# Mutating a nanobody against archaeal A-type ATP synthase subunit F

An arginine on a helix of the target, subunit F of an archaeal A-type ATP synthase, stood where an exposed pair of leucines met the edge of a β-sheet. Its long, charged side chain offered a nanobody both a surface to lean against and hydrogen bond donors. All structures and changes in binding described here came from computation, not experiment.

Target sequence: MEIGVIGSDEFTLGFRLAGVRRVFVADKSNYQEKMQEAIADANIGILAVNAEDLQYLPANMKTKVLDSIQPVVVPVGGDQSDLREKVKKVIGVDLYKTEDE

Starting nanobody: QVQLQESGGGLVQAGGSLRLSCTTSGRTSNIYLYSWFRQAPGEEREFVGAIRYRSTRTYYADSVKGRFTISRDNAKNTFYLQMNSLKTEDTAVYYCAALVVEKDGSAEIYYFYWGQGTQVTVSS

A model of the two together, with the target as the first chain:
Amino acid sequence: MEIGVIGSDEFTLGFRLAGVRRVFVADKSNYQEKMQEAIADANIGILAVNAEDLQYLPANMKTKVLDSIQPVVVPVGGDQSDLREKVKKVIGVDLYKTEDE
Amino acid sequence: QVQLQESGGGLVQAGGSLRLSCTTSGRTSNIYLYSWFRQAPGEEREFVGAIRYRSTRTYYADSVKGRFTISRDNAKNTFYLQMNSLKTEDTAVYYCAALVVEKDGSAEIYYFYWGQGTQVTVSS
């Protein structure tokens, strides 16, 4: 099980530099389809998402995504000013370690 | 698929400058970006900076912004790290890396290829 990320090219870049390998590049026009595929990906245990992008999902799907346990969906960013710094710290420490993948 | 070799490391006094080079070979068609990392003894490998392969867009760790500059010359399969205003805390083994991309369905899969490292030592 690995970490995946879904979002714009800009949003996902920091995760890619931090070592996240499985990336779903998405924008408003295809976000719902990409999210369905990301949630169904058996290789992903944790899925990072841009909290602001959740608005592109229908309400019933947004609830289903946020309640997911495989993958566990982790919203990042949005109105929380310190989330970017928290992601950099966690990704820098956890994703650069050479542990079993 | 991609081989990388650093050069240009060495001993320099604090406040000085040094330029590292990284030459790449092998399959370069799916390179997404070039990057530099560094690792001091007993520490985790740390991101230094990156440059997109197909644009001039660059990214830097906060600790080096304003002092370090990344550039590339794709015709020579080479990219560079210009280090100015060096501090003793910049002492580390510097690694160049290439981040490549492959498709897997709707996902894009990203892989790093690494150089062997070059020592930079900044003395006071």
């Amino acid at each position: 099980m690995e970490i995946g990320v879904i979002g714009s090219d800009e949003f996902t870049l920091g995760f890619r530099l931090a070592g996240v390998r499985r990336v779903f590049v998405a924008d408003k026009s295809n976000y719902q389809e990409k999210m369905q595929e990301a949630i169904a990906d058996a290789n992903i245990g944790i899925l990072a998402v841009n909290a602001e992008d959740l608005q592109y999902l229908p309400a019933n799907m947004k609830t289903k995504v946020l309640d997911s346990i495989q993958p566990v969906v982790v919203p990042v960013g949005g109105d929380q000013s310190d989330l970017r710094e928290k992601v950099k710290k966690v990704i820098g420490v956890d994703l650069y370690k050479t542990e079993d993948e | 698929q991609v081989q990388l070799q650093e050069s240009g490391g060495g001993l320099v006094q604090a406040g000085g400058s040094l330029r590292l080079s990284c030459t790449t070979s092998g399959r370069t068609s799916n390179i997404y970006l070039y990057s530099w990392f560094r690792q001091a003894p007993g520490e985790e490998r740390e991101f230094v900076g990156a440059i997109r392969y197909r644009s001039t867009r660059t990214y830097y760790a906060d600790s080096v912004k304003g002092r370090f500059t990344i550039s590339r010359d794709n015709a020579k399969n080479t990219f560079y790290l210009q280090m100015n205003s060096l501090k003793t805390e910049d002492t580390a083994v510097y690694y160049c890396a290439a981040l490549v991309v492959e498709k897997d369905g709707s996902a894009e899969i990203y892989y790093f290829y690494w150089g062997q490292g070059t020592q930079v030592t900044v003395s006071s």

Residues are numbered sequentially along each chain, not by an antibody scheme. In the starting model, binder Y32 and Y110 lay against that arginine, target R16, and hydrogen bonded to it. Binder L33, F47 and F112 gathered around target L17, while binder Y59 covered target L13. In CDR3, the backbones of E108 and Y110 paired with those of target V23 and R21. Salt bridges joined binder R52, R57 and D104 to target D9, E10 and R22, respectively. Each trial mutated the best binder so far, called the parent.

## 1. R57→K and S106→K

With R57→K in CDR2 and S106→K in CDR3, the variant ranked about level with the parent, which was retained. K57 lost the arginine's salt bridge to target E10. K106 traded the serine's contacts with target F24 and K34, and its hydrogen bond to E37, for a salt bridge with E37. The changes may have cancelled, or each may have mattered little.

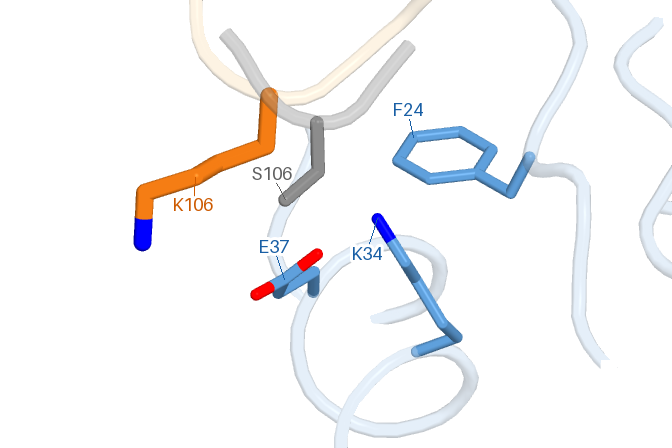
S106→K beside target F24, K34 and E37, with the old side chain gray, the new one orange and target residues blue. Throughout, dashed lines are the polar contacts of just the one model drawn; the text counts only contacts that most of the models share.

## 2. S29→D and Y111→D

S29→D in CDR1 and Y111→D in CDR3 came out ahead in the prediction, and both were carried forward. Position 29 had no lasting target contact before or after. Y111 had only grazed target R21, whereas D111 formed a salt bridge with it. Binder R52 also gained a bridge to target E10, and binder I109 settled against R21. Pairing a carboxylate with this loop arginine was the likeliest benefit, although it was not tested alone.

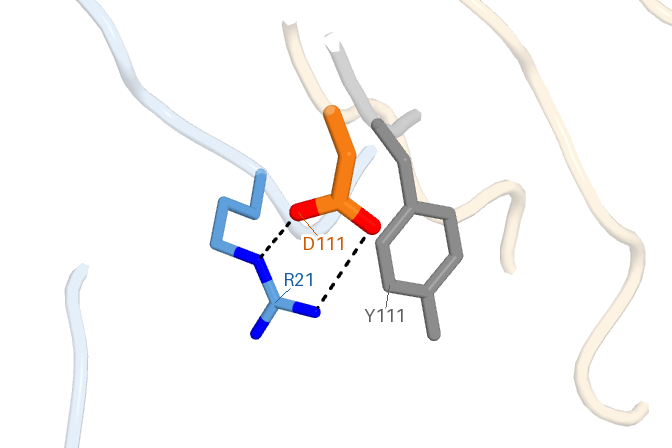
Y111→D beside target R21.

## 3. R52→I and A107→H

A large predicted loss followed R52→I in CDR2 and A107→H in CDR3. I52 gave up salt bridges to target D9 and E10 and merely brushed L13, and binder R57 lost its own bridge to E10. H107 kept the alanine's contact with target F24 and added packing and a hydrogen bond to R22. Lost charge pairing or a poor fit of the larger histidine could have contributed, but the trial did not separate them.

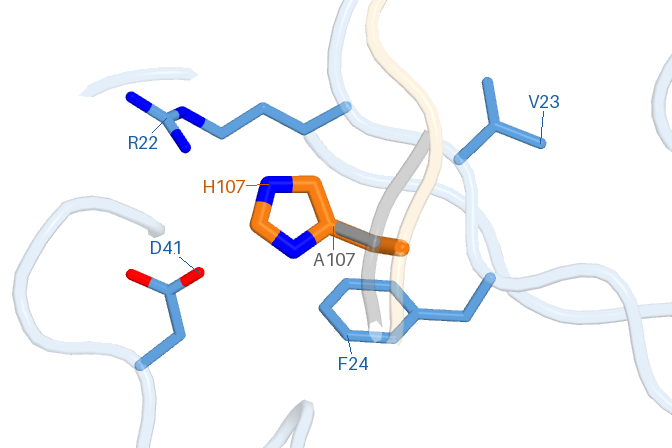
A107→H among target R22, V23, F24 and D41.

## 4. S106→K, Y110→F, D111→Y and F112→A

The CDR3 mutations S106→K, Y110→F, D111→Y and F112→A ranked far lower than the parent. The variant could not be placed reliably, so its contacts were unknown. The mutations removed the hydroxyls that had bonded to target E37 and R16, the charge paired with R21, and the ring resting on L17, plausibly weakening several anchors at once.

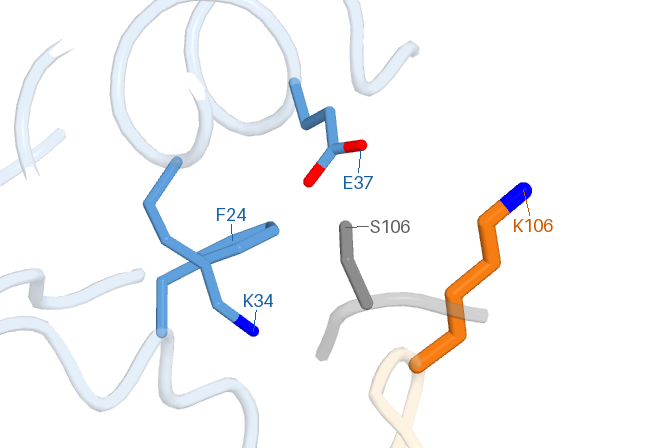
S106→K near target F24, K34 and E37, with the variant laid onto the parent's pose.

## 5. L33→V, S106→D, Y110→D and F112→V

Combining L33→V in CDR1 with S106→D, Y110→D and F112→V in CDR3 put the variant far behind in the prediction. The smaller valines left little of those positions' contact with target L17, and D106 brought a negative charge close to target E33 and E37. Binder D110 kept its backbone bond to target R21 and, along with binder E108, formed a salt bridge to R16. The new bridges apparently could not offset poorer packing and charge repulsion.

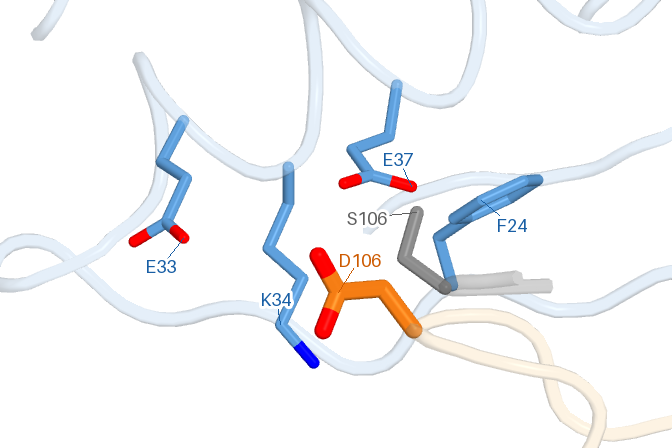
S106→D beside target F24, E33, K34 and E37.

## 6. R52→N, D104→R, E108→Q and D111→Y

R52→N, D104→R, E108→Q and D111→Y produced a large predicted loss, and no dependable model of the complex emerged. The parent's side chains here had formed salt bridges to target D9, E10, R21 and R22. Removing three acids from CDR3 and adding an arginine probably made the loop a poor match for the target's adjacent arginines.

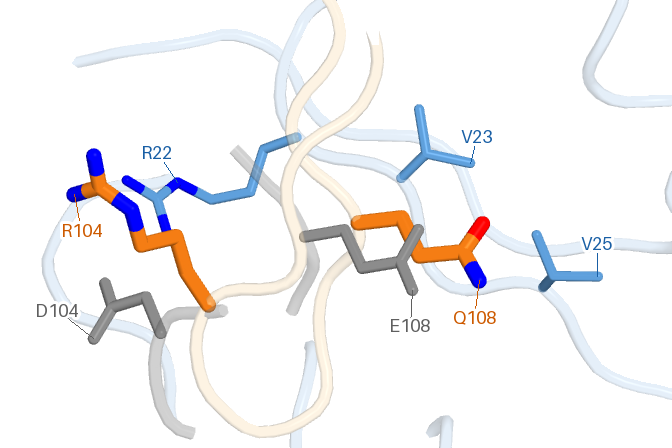
E108→Q and D104→R with target R22, V23 and V25.

## 7. S106→D and I109→Y

The variant carrying S106→D and I109→Y ranked far lower, and its position on the target was uncertain. In the parent, S106 had hydrogen bonded to target E37, and I109 had lain along target R21 and R22. Aspartate may again have been repelled by the nearby glutamates, though the bulk of tyrosine could also have interfered.

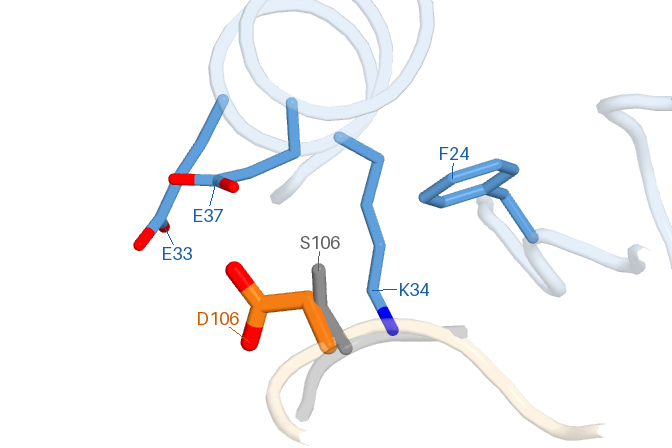
S106→D near target F24, E33, K34 and E37.

## 8. Y32→Q, Y59→D, E108→D and F112→E

Y32→Q, Y59→D, E108→D and F112→E, spread over all three CDRs, came out far behind in the prediction. No trustworthy binding geometry was found. The replaced aromatic rings had covered target R16, L13 and L17, and acids would be expected to make poor partners for the two leucines. E108 had bonded to target V23 through its backbone, leaving the effect of shortening it unclear.

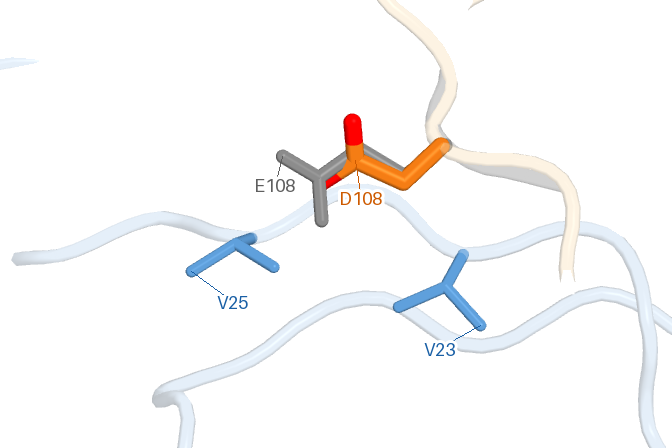
E108→D beside target V23 and V25.

## 9. Y32→Q, R52→K, I109→Q and D111→Q

The predicted loss from Y32→Q, R52→K, I109→Q and D111→Q was large, and the new contacts could not be established. Lysine preserved the charge that had faced target D9 and E10. The glutamines, however, replaced a ring against target R16, a nonpolar contact with R21 and R22, and the acid paired with R21. Any of these changes might have contributed.

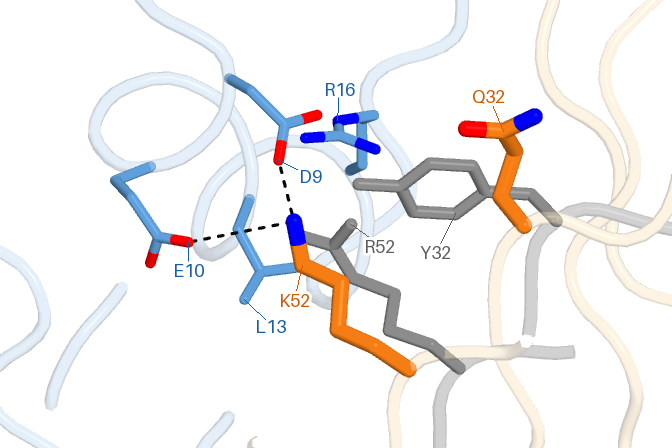
R52→K and Y32→Q with target D9, E10, L13 and R16.

## 10. R52→N, E108→D, I109→D and Y110→E

Together, R52→N, E108→D, I109→D and Y110→E ranked far below the parent and gave no reliable placement. I109 and Y110 had supplied packing against target R16, R21, R22 and V23. A run of acids might seem suited to so many arginines, but arginine also has a hydrocarbon stem, and losing the side chains that lay along these residues may have unsettled the backbone pairing.

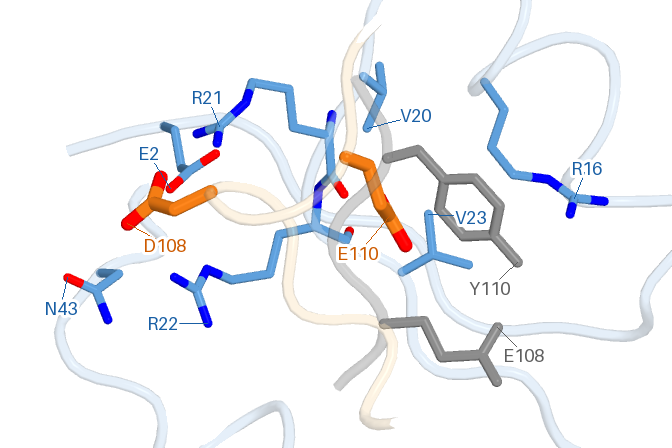
Y110→E and E108→D, laid onto the parent's pose, with target E2, R16, V20, R21, R22, V23 and N43.

## 11. I109→L and F112→Y

I109→L and F112→Y, both in CDR3, came out behind in the prediction. L109 still met target R22 but no longer R21. Y112 hydrogen bonded to the backbone of target L17 in place of the phenylalanine's packing. Binder Y32 and Y59 gained contacts with target L13 and L95, respectively, while binder R52 lost its bridge to E10. Even conservative changes in shape appeared able to disturb the fit.

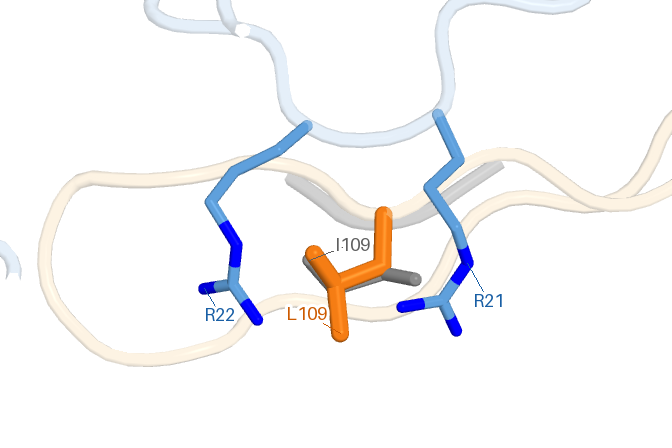
I109→L beside target R21 and R22.

## 12. D104→T, E108→R, Y110→W and D111→Y

A large predicted loss accompanied D104→T, E108→R, Y110→W and D111→Y, and the modelled complex was too uncertain to interpret. As in trial 6, CDR3 lost the acids paired with target R21 and R22 and acquired a positive charge, again suggesting an electrostatic mismatch. Tryptophan may also have fitted poorly against target R16 and V23.

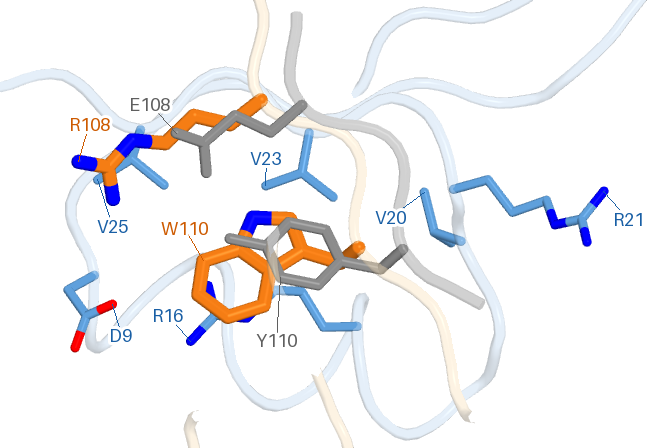
Y110→W and E108→R among target D9, R16, V20, R21, V23 and V25.

## 13. R57→H and D111→Y

With R57→H and D111→Y, the variant ranked lower. H57 lost the salt bridge to target E10, and Y111 rested against target R21 without pairing with its charge. The nanobody shifted, bringing its L99 against target R16. Because the bridge from position 57 had been lost without net cost in trial 1, the result pointed tentatively to the value of D111.

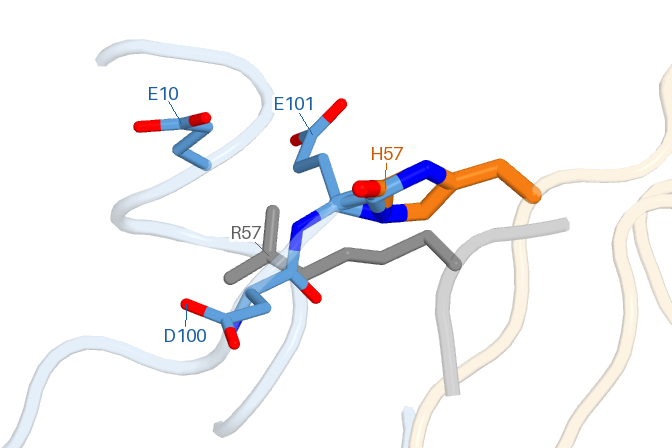
R57→H with target E10, D100 and E101.

## 14. L33→F and S106→R

L33→F and S106→R fell far behind in the prediction, with no credible bound arrangement. L33 had touched target L17, and S106 had sat against target K34 and E37. Both replacements were larger, so crowding was possible, although the long lysine tolerated at 106 in trial 1 argued against a simple size limit there.

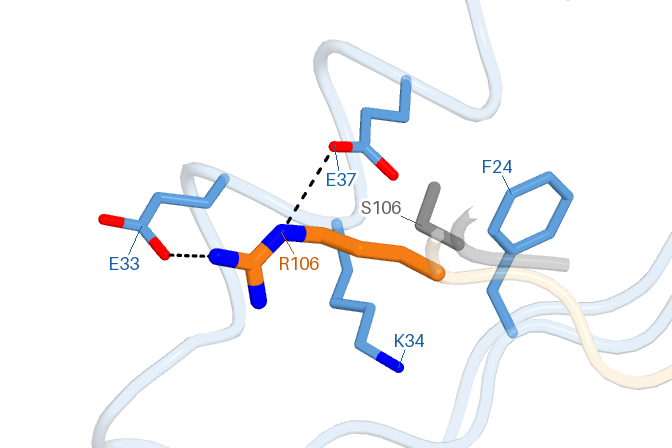
S106→R beside target F24, E33, K34 and E37.

## 15. S106→G and F112→H

S106→G and F112→H gave a predicted gain, and this variant became the parent. G106 kept the backbone hydrogen bond to target K34 while giving up the serine's contacts with E37. H112 lay against target L17, as phenylalanine had. No new contact explained the gain, although glycine may have let the loop turn more comfortably.

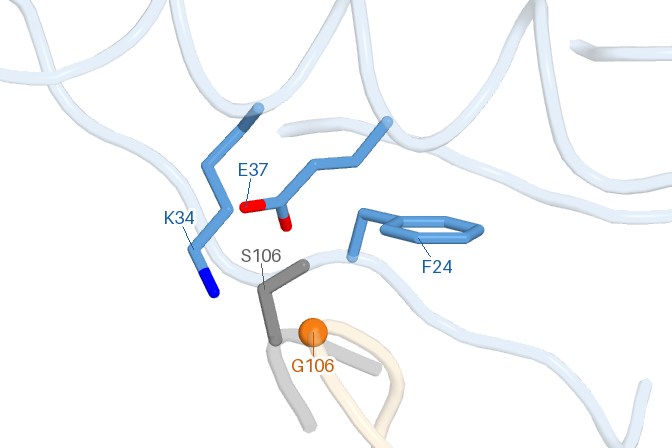
S106→G beside target F24, K34 and E37.

## 16. R52→I and R54→A

The CDR2 mutations R52→I and R54→A left the ranking essentially unchanged and were not kept. In this parent, R52 bridged only to target D9. I52 made no persistent contact, and neither did position 54 before or after. The bridge to D9 therefore seemed dispensable in this setting.

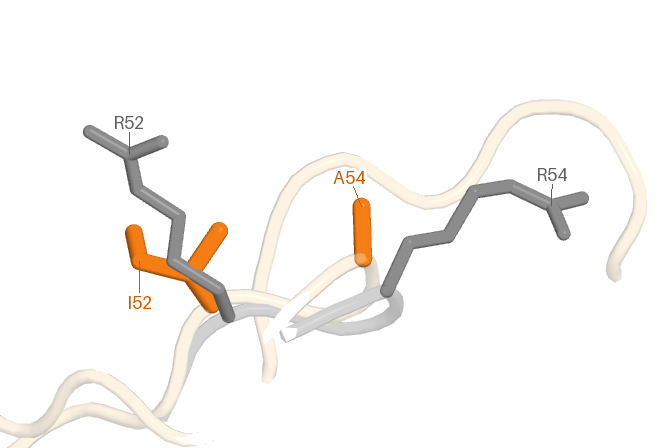
R52→I and R54→A, with the parent laid onto the new pose and no target residue near enough to be drawn.

## 17. Y32→F and E108→I

Y32→F in CDR1 and E108→I in CDR3 ranked far lower. F32 stayed against target R16 and reached L13 but lacked the tyrosine's hydrogen bonds to D9 and R16. I108 preserved the backbone bond to target V23. Keeping a ring beside charged groups without its hydroxyl may have been costly, as may removing an acid near the target's arginines.

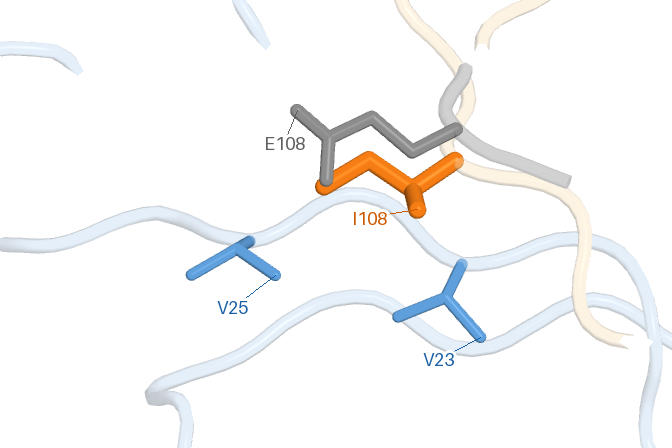
E108→I beside target V23 and V25.

## 18. L33→A and R52→I

Pairing L33→A with R52→I brought a predicted loss. A33 no longer reached target L17. I52 lost the bridge to target D9 and only skimmed L13, which binder Y32 now also contacted. Since R52→I had been tolerated in trial 16 on the same parent, the shortened side chain at 33 was the more likely cause.

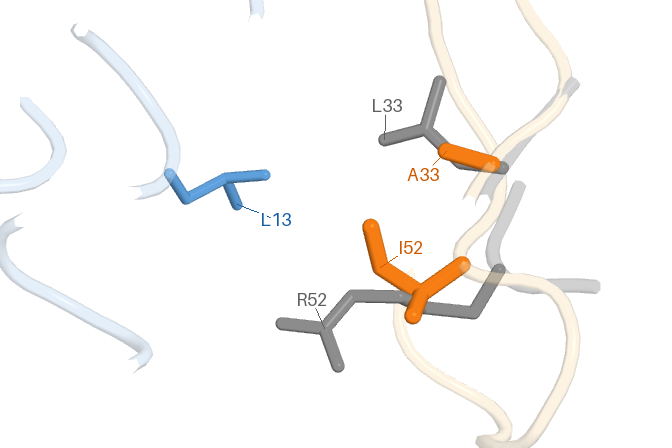
R52→I and L33→A near target L13, with the parent laid onto the new pose.

## 19. I31→T, Y32→T, R52→I and Y53→K

I31→T and Y32→T in CDR1, with R52→I and Y53→K in CDR2, ranked higher and were all kept. Positions 31 and 53 had no stable target contact in either design. T32 gave up the tyrosine's contacts with target D9 and R16, and binder Y110 lost its hydrogen bond to R16. I52 lost the bridge to D9 but now nestled against target L13. The smaller residue at 32 may have allowed this hydrophobic contact, though no mutation could be credited alone.

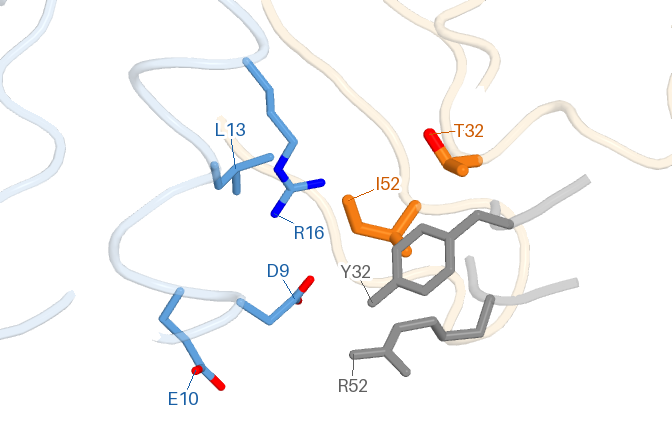
Y32→T and R52→I with target D9, E10, L13 and R16.

## The final design

The variant from trial 19 was the best overall. It ranked far higher than the starting nanobody, and its interface was predicted with confidence. It carried S29→D, I31→T, Y32→T, R52→I, Y53→K, S106→G, Y111→D and F112→H.

Final sequence: QVQLQESGGGLVQAGGSLRLSCTTSGRTDNTTLYSWFRQAPGEEREFVGAIIKRSTRTYYADSVKGRFTISRDNAKNTFYLQMNSLKTEDTAVYYCAALVVEKDGGAEIYDHYWGQGTQVTVSS

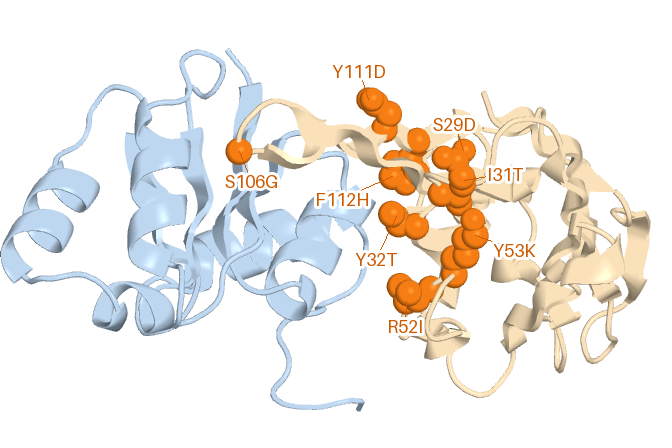
The whole final complex, with the target pale blue, the binder pale orange and side chains that differ from the start as orange spheres.

## What the target wants from a binder

The predictions favored a CDR3 laid along the target's sheet edge, with the backbones of binder 108 and 110 bonded to target V23 and R21. The best design paired the acids D104 and D111 with target R22 and R21 and retained E108. Its packing came from A107 on target F24, I109 on R21 and R22, Y110 on R16 and V23, and L99 on R16. Glycine at 106 sufficed for the backbone bond to target K34.

On the helix, the predictions favored covering both leucines with nonpolar or ring-shaped side chains. Binder L33, H112 and framework F47 surrounded target L17, with F47 also reaching target V93, while binder I52 and Y59 met target L13. Polar contacts to target D9 and E10 could be given up in a suitable setting.

The changes to avoid, as inferred from combined mutations, were making CDR3 more positive by replacing its acids, placing an acid at 106 near target E33 and E37, and trading the packing side chains at 33, 109, 110 and 112 for small or acidic ones. Added negative charge was favored where it met a target arginine and left the neighboring packing intact.